Substitutions in a nanobody designed against a fungal 3'(2'),5'-bisphosphate nucleotidase

Target, fungal 3'(2'),5'-bisphosphate nucleotidase: MGCPNLPVDAKNQNGEKGCLFITVKGQGAFQRNFSSSIETPISMSDIQSLADASFCESVESGHSNQSDSAKIAQLLGITKAPVRMDSQCKYCSISRGDAEVYLRLPVSASYEEKIWDHASGSLLVAEAGGIVSDVHGKPLDFSKGRTLATNSGVVATHAEIHGKVIEAVQKVLFPEGKL

Starting nanobody, numbered sequentially rather than by an antibody scheme: QVQLVESGGGLVQAGGSLRLSCAVSGRTSKNHHMGWFRQAPGKEREFVAGIFTKNDYTYVADSAKGRFTISRDNAKNSVYLQMDSLKPEDTALYYCAANPDNRGGPIYSDSGVDYWGQGTQVTVSS

The two are predicted to dock like this:
Amino acid sequence: MGCPNLPVDAKNQNGEKGCLFITVKGQGAFQRNFSSSIETPISMSDIQSLADASFCESVESGHSNQSDSAKIAQLLGITKAPVRMDSQCKYCSISRGDAEVYLRLPVSASYEEKIWDHASGSLLVAEAGGIVSDVHGKPLDFSKGRTLATNSGVVATHAEIHGKVIEAVQKVLFPEGKL
Amino acid sequence: QVQLVESGGGLVQAGGSLRLSCAVSGRTSKNHHMGWFRQAPGKEREFVAGIFTKNDYTYVADSAKGRFTISRDNAKNSVYLQMDSLKPEDTALYYCAANPDNRGGPIYSDSGVDYWGQGTQVTVSS
Repeated sequence: MGCPNLPVDAKNQNGEKGCLFITVKGQGAFQRNFSSSIETPISMSDIQSLADASFCESVESGHSNQSDSAKIAQLLGITKAPVRMDSQCKYCSISRGDAEVYLRLPVSASYEEKIWDHASGSLLVAEAGGIVSDVHGKPLDFSKGRTLATNSGVVATHAEIHGKVIEAVQKVLFPEGKL
Repeated sequence: QVQLVESGGGLVQAGGSLRLSCAVSGRTSKNHHMGWFRQAPGKEREFVAGIFTKNDYTYVADSAKGRFTISRDNAKNSVYLQMDSLKPEDTALYYCAANPDNRGGPIYSDSGVDYWGQGTQVTVSS
């Protein structure tokens, strides 16, 4: 996966940009800068607590349900400012440890996610030590043609926090009226 | 807090070998990156070699490939740079570098490094 506008070093947002992210199932996840021949291993961050996690969100804040994302962050006790970038790079950014939670909440009941937007990114996250599912915690099913027809939204997180994140997503999106 | 202390630098003849050591103290996560950079006089500090401690995967700059080997000893909490077939152009101040948690990712450039040692001088005479 190529990220021409992603900083090669997450700690230097104004520095060199342009990264390739490389994965083969069972071989791990790797980054290579456009200017270099060096492939280096990447993994999701080794966070000490859920409160230290960060969300990865779109730079175009009006194009996502950010009020639901904010409620989910509040339920999880997450107070750090989100890491913002375009949607092409979000899988890559969490896979190298820039952030720990990527939410793509359903925008409508009828919208179906396209498989080409998620197939390589979900593999990268899995090889980096994460879990990718829909908002119900179901694995993404790429066998239904051009779309993820049997899935609703996308949730990509560090593996150890995925269950808690899904629980918070469920409480916000599907409240029983007692919350 | 992480502290890094390099040793093993010195003067060596071309074609010779040196082994640099970096003693690591302080808190590190289970999975992190460590490595070596060098700075020759009048040049920018450049990446030499790195290691990911999860699986000891090593990555080495082209200029050092085949000649330099990075390794670590978890019991001694130390990282090593074995330098063989040394050339005069390897003359530089060598720095140990660490990202003690994996949030910052791999070590590629000096701006991506959380902690530095003070450096150890390597001088290769012709």

All structures here are computed, and each substitution's effect is inferred from those predictions, not measured.

1. The first step is Y108L in the binder's CDR3, where the tyrosine rests against the target's N33 and T40. Set against the starting design, the variant is predicted to bind tighter, and it becomes the working design. Leucine keeps T40 and trades N33 for I38. A compact aliphatic side chain probably fits this fairly nonpolar stretch of target loop better than a phenol ring does.

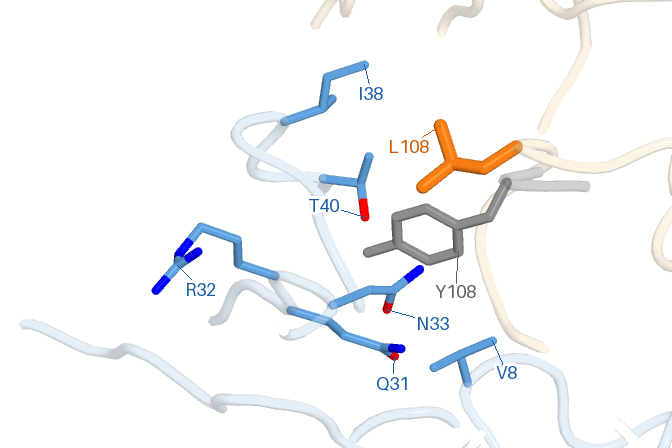
Y108L beside target N33, I38 and T40, with the old side chain gray, the new one orange and target residues blue. Here and below, any dashes link polar atoms that lie close in one sampled model; the text follows the consensus of the predictions, so the two can differ.

2. Next come S29F in CDR1 and Y59D in CDR2. The serine touches target D46, and the tyrosine lies across target I38, T40 and P41. After this pair, the binder is expected to hold on far more loosely than the working design, which stays as it is. The complex is too uncertain to read contacts from. Putting a carboxylate against a nonpolar patch is a plausible cause, but the bulky F29 could also contribute.

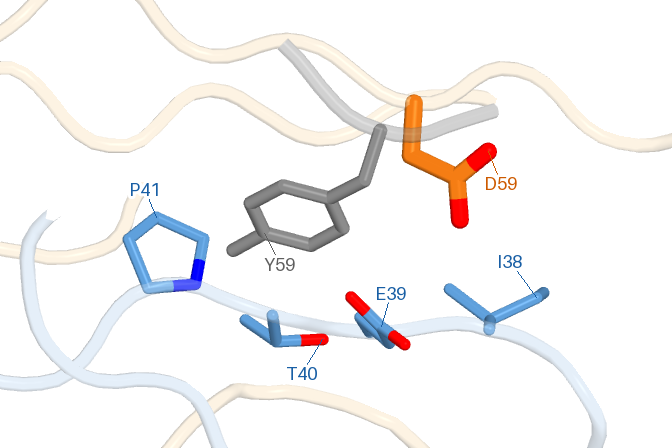
Y59D with target residues I38 through P41.

3. This step combines K30N in CDR1 with Y59S. K30 makes a backbone hydrogen bond to target D46, while Y59 covers target I38, T40 and P41. There is reason to expect weaker binding, so neither is kept. N30 only grazes D46, and S59 swaps the ring's packing for a hydrogen bond to the target's E39 backbone. The binder's P106 gains target Q31, but its H33 loses target P41 and its G112 loses a bond to target K11. The new bond may be poor compensation for the ring, though the two substitutions can't be separated.

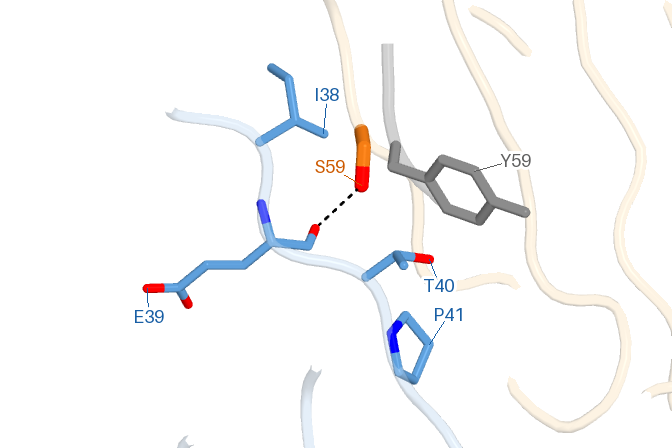
Y59S with target I38, E39, T40 and P41.

4. Now Y57I in CDR2 is paired with S109T in CDR3. Y57 sits against target F30 and P41, and S109 just brushes target D9. Modeling suggests that the binder gains affinity, and both substitutions enter the working design. I57 keeps the same two partners, T109 has no consistent contact, and the binder's G112 loses a backbone hydrogen bond to D9. The F30/P41 surface seems to accept an aliphatic group in place of a ring, but the contacts don't explain the gain or show which substitution supplies it.

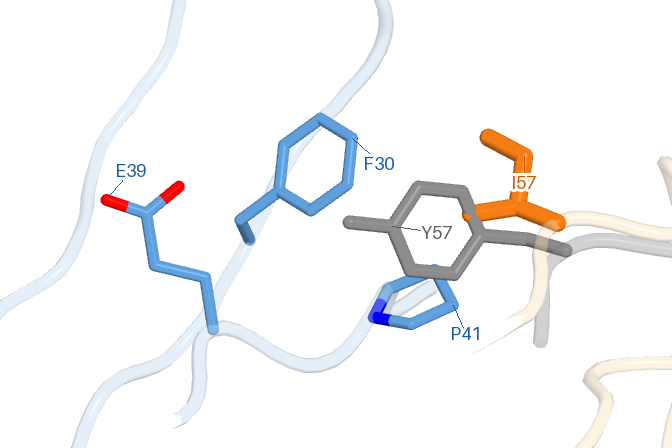
Y57I near target F30, E39 and P41.

5. Here Y59S comes with L108I. Both original residues touch target I38 and T40, and Y59 also reaches P41. This variant is predicted to bind more weakly than the working design and is dropped. S59 again bonds to the target's E39 backbone, I108 keeps only T40, and the binder's G104 gains a backbone bond to target K11. As in step 3, the binder's H33 loses P41, hinting that the Y59 ring helps seat its neighbors. With both positions giving up I38, either could be responsible.

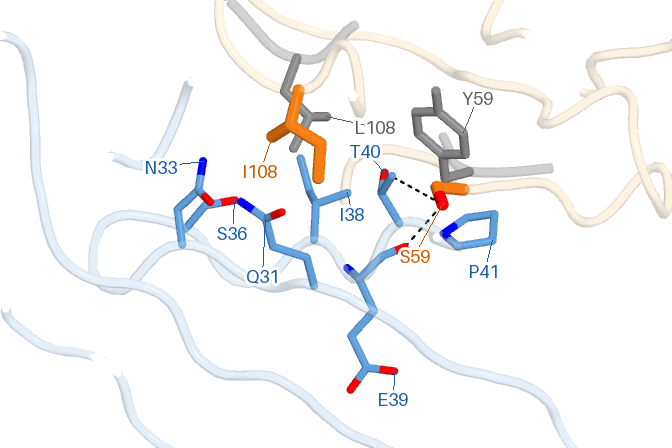
Y59S and L108I around target N33, I38, E39, T40 and P41.

6. Two CDR2 residues change together, through F52I and I57N. F52 contacts target P41 and S43, and I57 contacts target F30 and P41. With these substitutions, the modeled grip on the target is much looser, and the working design stands. No reliable binding geometry emerges. Losing a ring on one side of P41 and adding a polar amide on another could undo the nonpolar packing there, although this step cannot divide the blame.

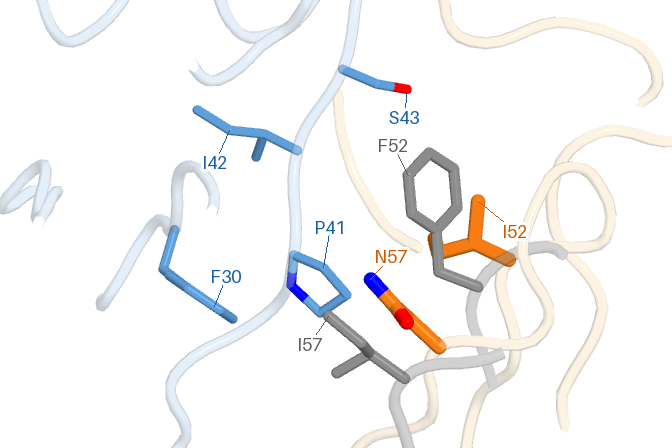
F52I and I57N with target F30, P41, I42 and S43.

7. S29M in CDR1 and G112L in CDR3 replace small residues that make only glancing contact, S29 with target D46 and G112 with target D9 and K11. The expectation is weaker binding, so both are left out. M29 finds no lasting partner, L112 leans against D9, and the binder's N102 loses a hydrogen bond to the D46 backbone. Leucine has little to gain beside a carboxylate, and CDR3 may need glycine's flexibility, but neither substitution is tested alone.

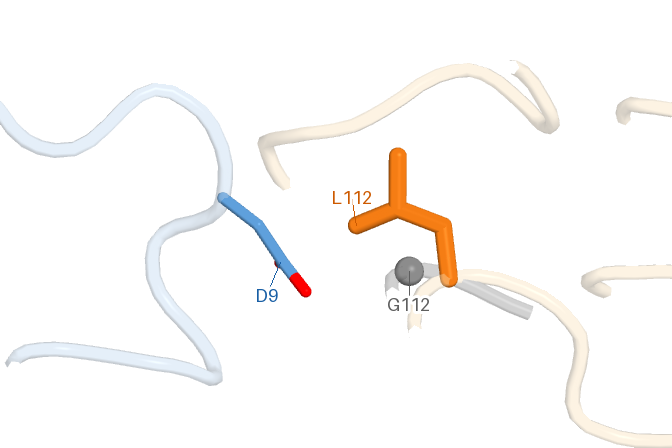
G112L next to target D9.

8. This step makes K30H and D114W. The backbone of K30 hydrogen-bonds to target D46, and D114 in CDR3 forms a salt bridge with target K11. The binder loses affinity in the model, and the pair is discarded. H30 preserves the backbone bond, while W114 simply lies against K11. The missing salt bridge is the most visible change and the likelier cause, though the histidine may play a part.

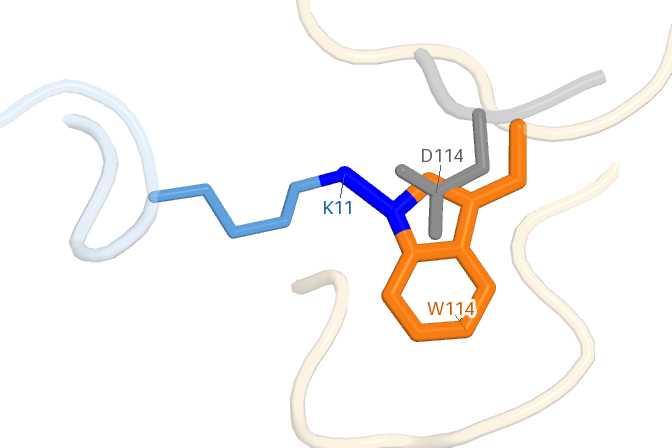
D114W next to target K11.

9. F52I is now made alone, replacing the ring that meets target P41 and S43. Compared with the working design, the variant is predicted to bind far more weakly, so F52 stays. The model cannot place the binder with any certainty. This substitution is therefore enough to account for step 6, leaving I57N unresolved. Hydrophobicity alone seems insufficient here: flat aromatic rings stack well on proline, and a branched isoleucine offers no such face.

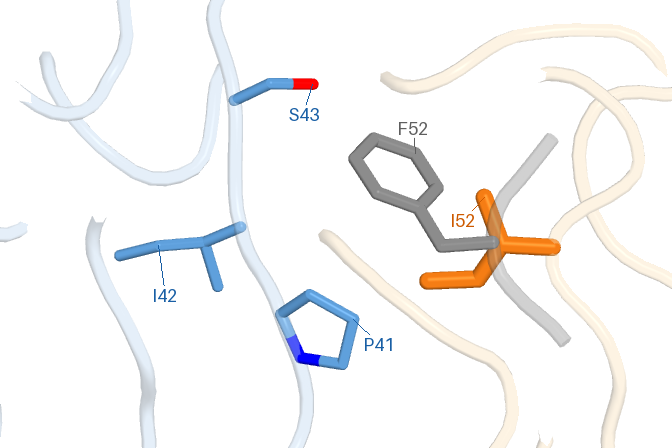
F52I with target P41, I42 and S43.

10. Next are N31D in CDR1 and P106S in CDR3. N31 has a backbone hydrogen bond to target D46, and P106 rests on target T40. After both changes, the binder is predicted to hold the target more tightly, and this becomes the working design. D31 sits near the similarly charged D46, which looks unfavorable, while S106 contacts target D9. The binder's N102 gains a bond to the target's S43 backbone and loses one to that of D46, and its R103 loses a backbone partner in target D52. Removing proline may let CDR3 settle differently, but the contacts give no clear explanation and neither substitution can take the credit.

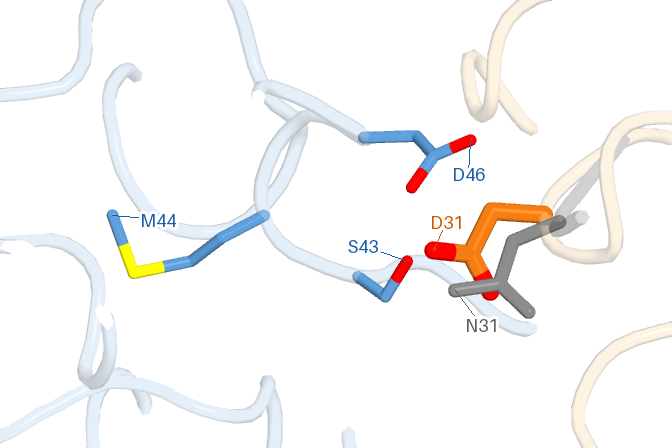
N31D near target S43, M44 and D46.

11. G112R on its own puts a long, positive side chain where glycine only skims target D9. There is reason to expect that it weakens binding, and it is not carried forward. R112 forms a salt bridge with D9 but also approaches the positive target K11. Elsewhere, the binder's S106 picks up target T40 and its F52 loses target I42. Since the leucine variant also fared poorly, a bulky side chain here may disturb the loop whatever its charge.

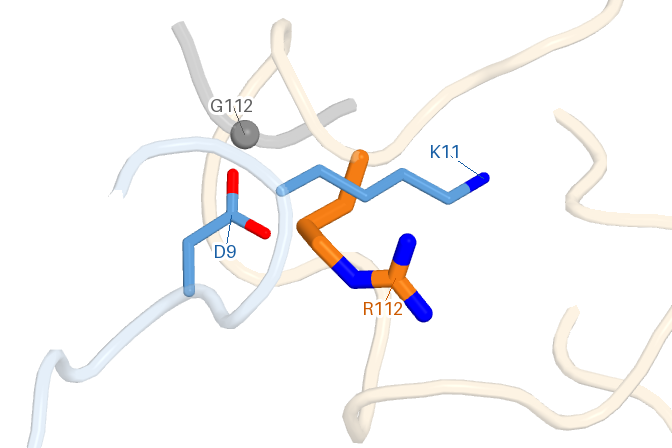
G112R with target D9 and K11.

12. G112R is now joined by K30R, at positions that lightly touch target D9 and D46, respectively. Modeling suggests a loss of affinity, so the working design is unchanged. R30 makes a backbone hydrogen bond to D46, and R112 bridges to D9, this time without the nearby K11 charge. S106 again gains T40, F52 again loses I42, and the binder's H33 loses its bond to the target's P41 backbone. Repulsion from K11 is thus unlikely to be the whole problem with R112.

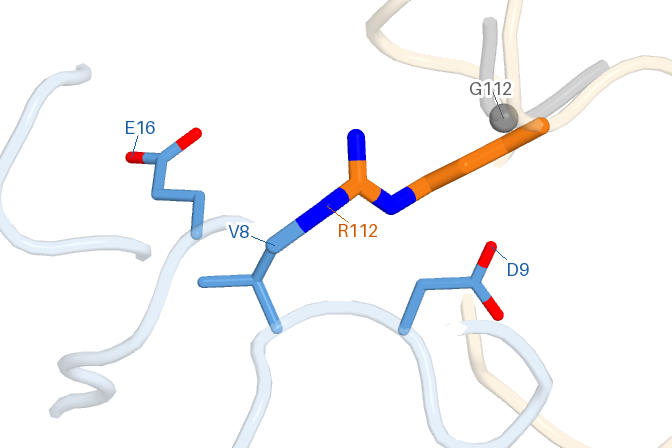
G112R with target V8, D9 and E16.

13. This step pairs I57L with N102T. I57 touches target F30 and P41, while N102 in CDR3 hydrogen-bonds to target S43 and to the backbone of S43 and M44. The variant comes out as the weaker binder in the prediction and is set aside. L57 keeps both partners, but T102 only brushes target M44, S45, D46 and R96. Once more S106 gains T40 and F52 loses I42. Threonine probably lacks the reach and bonding pattern of the asparagine amide, although I57L may contribute too.

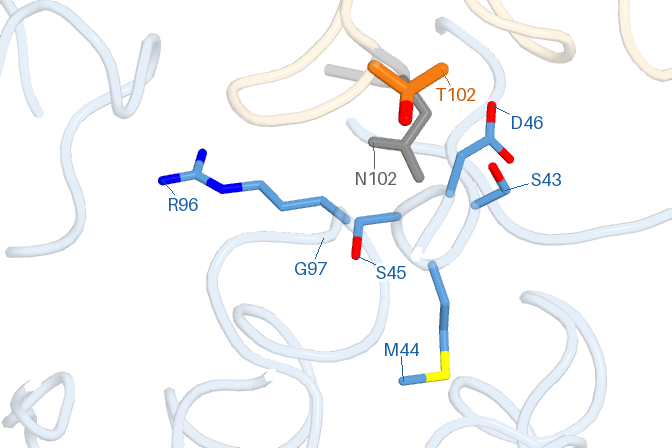
N102T near target S43, M44, S45, D46 and R96.

14. L108D changes the leucine lying against target I38 and T40. After it, the binder is expected to hold on more loosely, so leucine is retained. D108 touches T40 but not I38, while the binder's R103 regains its bond to the target's D52 backbone. A short, charged side chain likely covers less of this nonpolar surface and pays a price for shedding water.

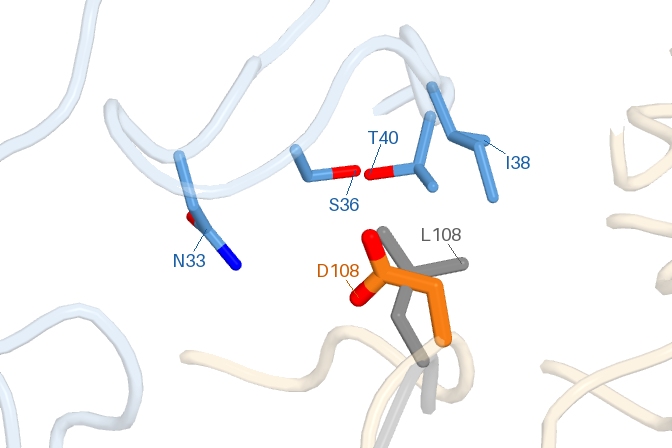
L108D with target N33, S36, I38 and T40.

15. Y59K is a single substitution of the tyrosine spanning target I38, T40 and P41. There is reason to expect much weaker binding, and it is rejected. The model yields no dependable arrangement of the two proteins. Variants carrying aspartate, serine or lysine here have all fallen behind, the charged ones most severely. That suggests the patch needs a broad, uncharged surface, which lysine's flexible chain cannot provide.

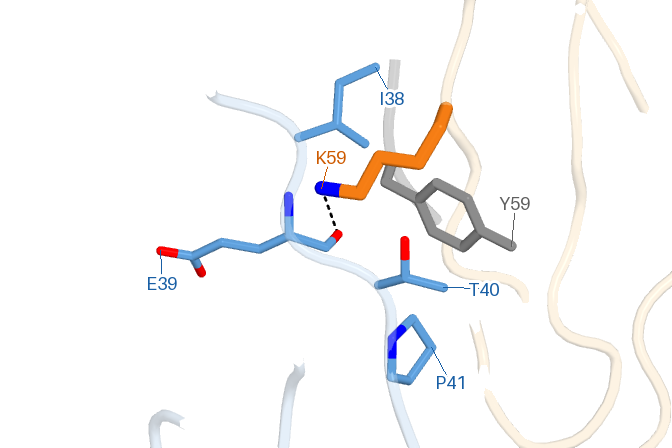
Y59K with target residues I38 through P41.

16. R103S is combined with L108Y, a return to the starting residue. R103 in CDR3 makes a salt bridge with target D9 and lies against K11 despite their shared charge, while L108 touches target I38 and T40. Modeling suggests a large loss of affinity, and neither is adopted. S103 contacts only target R96. Y108 hydrogen-bonds to target N33 and touches S36, I38 and T40, so reaching I38 does not guarantee a good result. Tyrosine already trailed leucine in step 1, and the lost salt bridge plausibly adds to that cost.

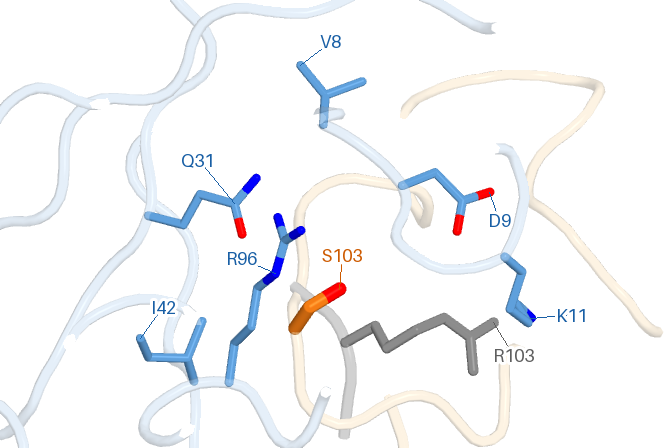
R103S with target D9, K11, I42 and R96.

17. F52S replaces the ring that now spans target P41, I42 and S43. Relative to the working design, predicted binding is far weaker, so the phenylalanine remains. S52 reaches only P41. The binder's S106 gains target T40 and its G112 gains a backbone bond to target D9, apparently without making up the difference. Together with F52I, this points to a need for a large, flat side chain.

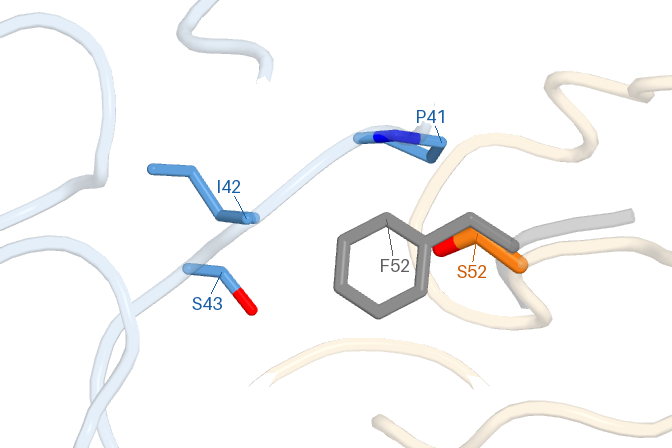
F52S with target P41, I42 and S43.

18. G104N and S106R both fall in CDR3, where the G104 backbone hydrogen-bonds to target T40 and S106 touches target D9. With this pair, the modeled hold on the target is looser, and the working design is kept. N104 moves against target A10 and K11. R106 bonds to target Q31, T40 and the V8 backbone and touches I42, but comes near the positive R96. The binder's R103 regains target D52, yet its F52 loses I42, and its K54 and N102 lose interactions with target S43. The larger side chains may be prying the binder off that loop.

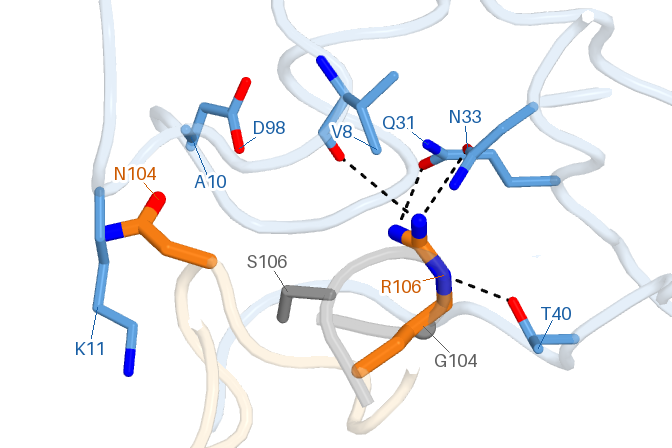
G104N and S106R near target V8, A10, K11, Q31 and T40.

The best design overall is the one from step 10, carrying N31D, Y57I, P106S, Y108L and S109T. It is predicted to bind far better than the start, with moderate confidence in the modeled interface.

Final nanobody: QVQLVESGGGLVQAGGSLRLSCAVSGRTSKDHHMGWFRQAPGKEREFVAGIFTKNDITYVADSAKGRFTISRDNAKNSVYLQMDSLKPEDTALYYCAANPDNRGGSILTDSGVDYWGQGTQVTVSS

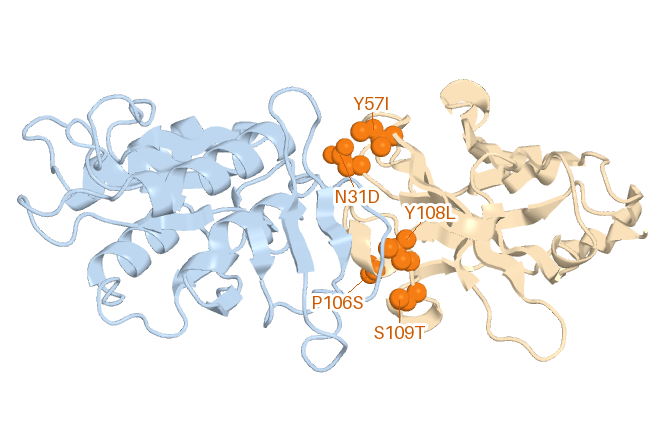
The whole final complex, with the target pale blue, the binder pale orange and side chains that differ from the start as orange spheres.

Against this target, the predictions favor close coverage of the loop from I38 to M44, especially P41. On the binder, the clearest preferences are for aromatic F52 and Y59 and for leucine at 108, beside target I38 and T40. Isoleucine works at binder position 57, against target F30 and P41, while the binder's H33 and framework F47 complete the cover on P41 and I38.

Around that core, the models favor keeping the binder's N102 for hydrogen bonds to target S43 and M44, and its G104 and G105 for backbone bonds to T40. The target's charged loop is matched by the binder's R103 at D9 and by its D101 and D114 at K11. These preferences are less certain, since the positions were changed only in pairs or not at all.

The predictions argue against small or charged residues at binder position 59, loss of the ring at 52, aspartate at 108 and bulk at 112. New hydrogen bonds and salt bridges often appear in variants with weaker predicted binding, so they seem worth pursuing only when the packing along the target's P41 loop stays intact.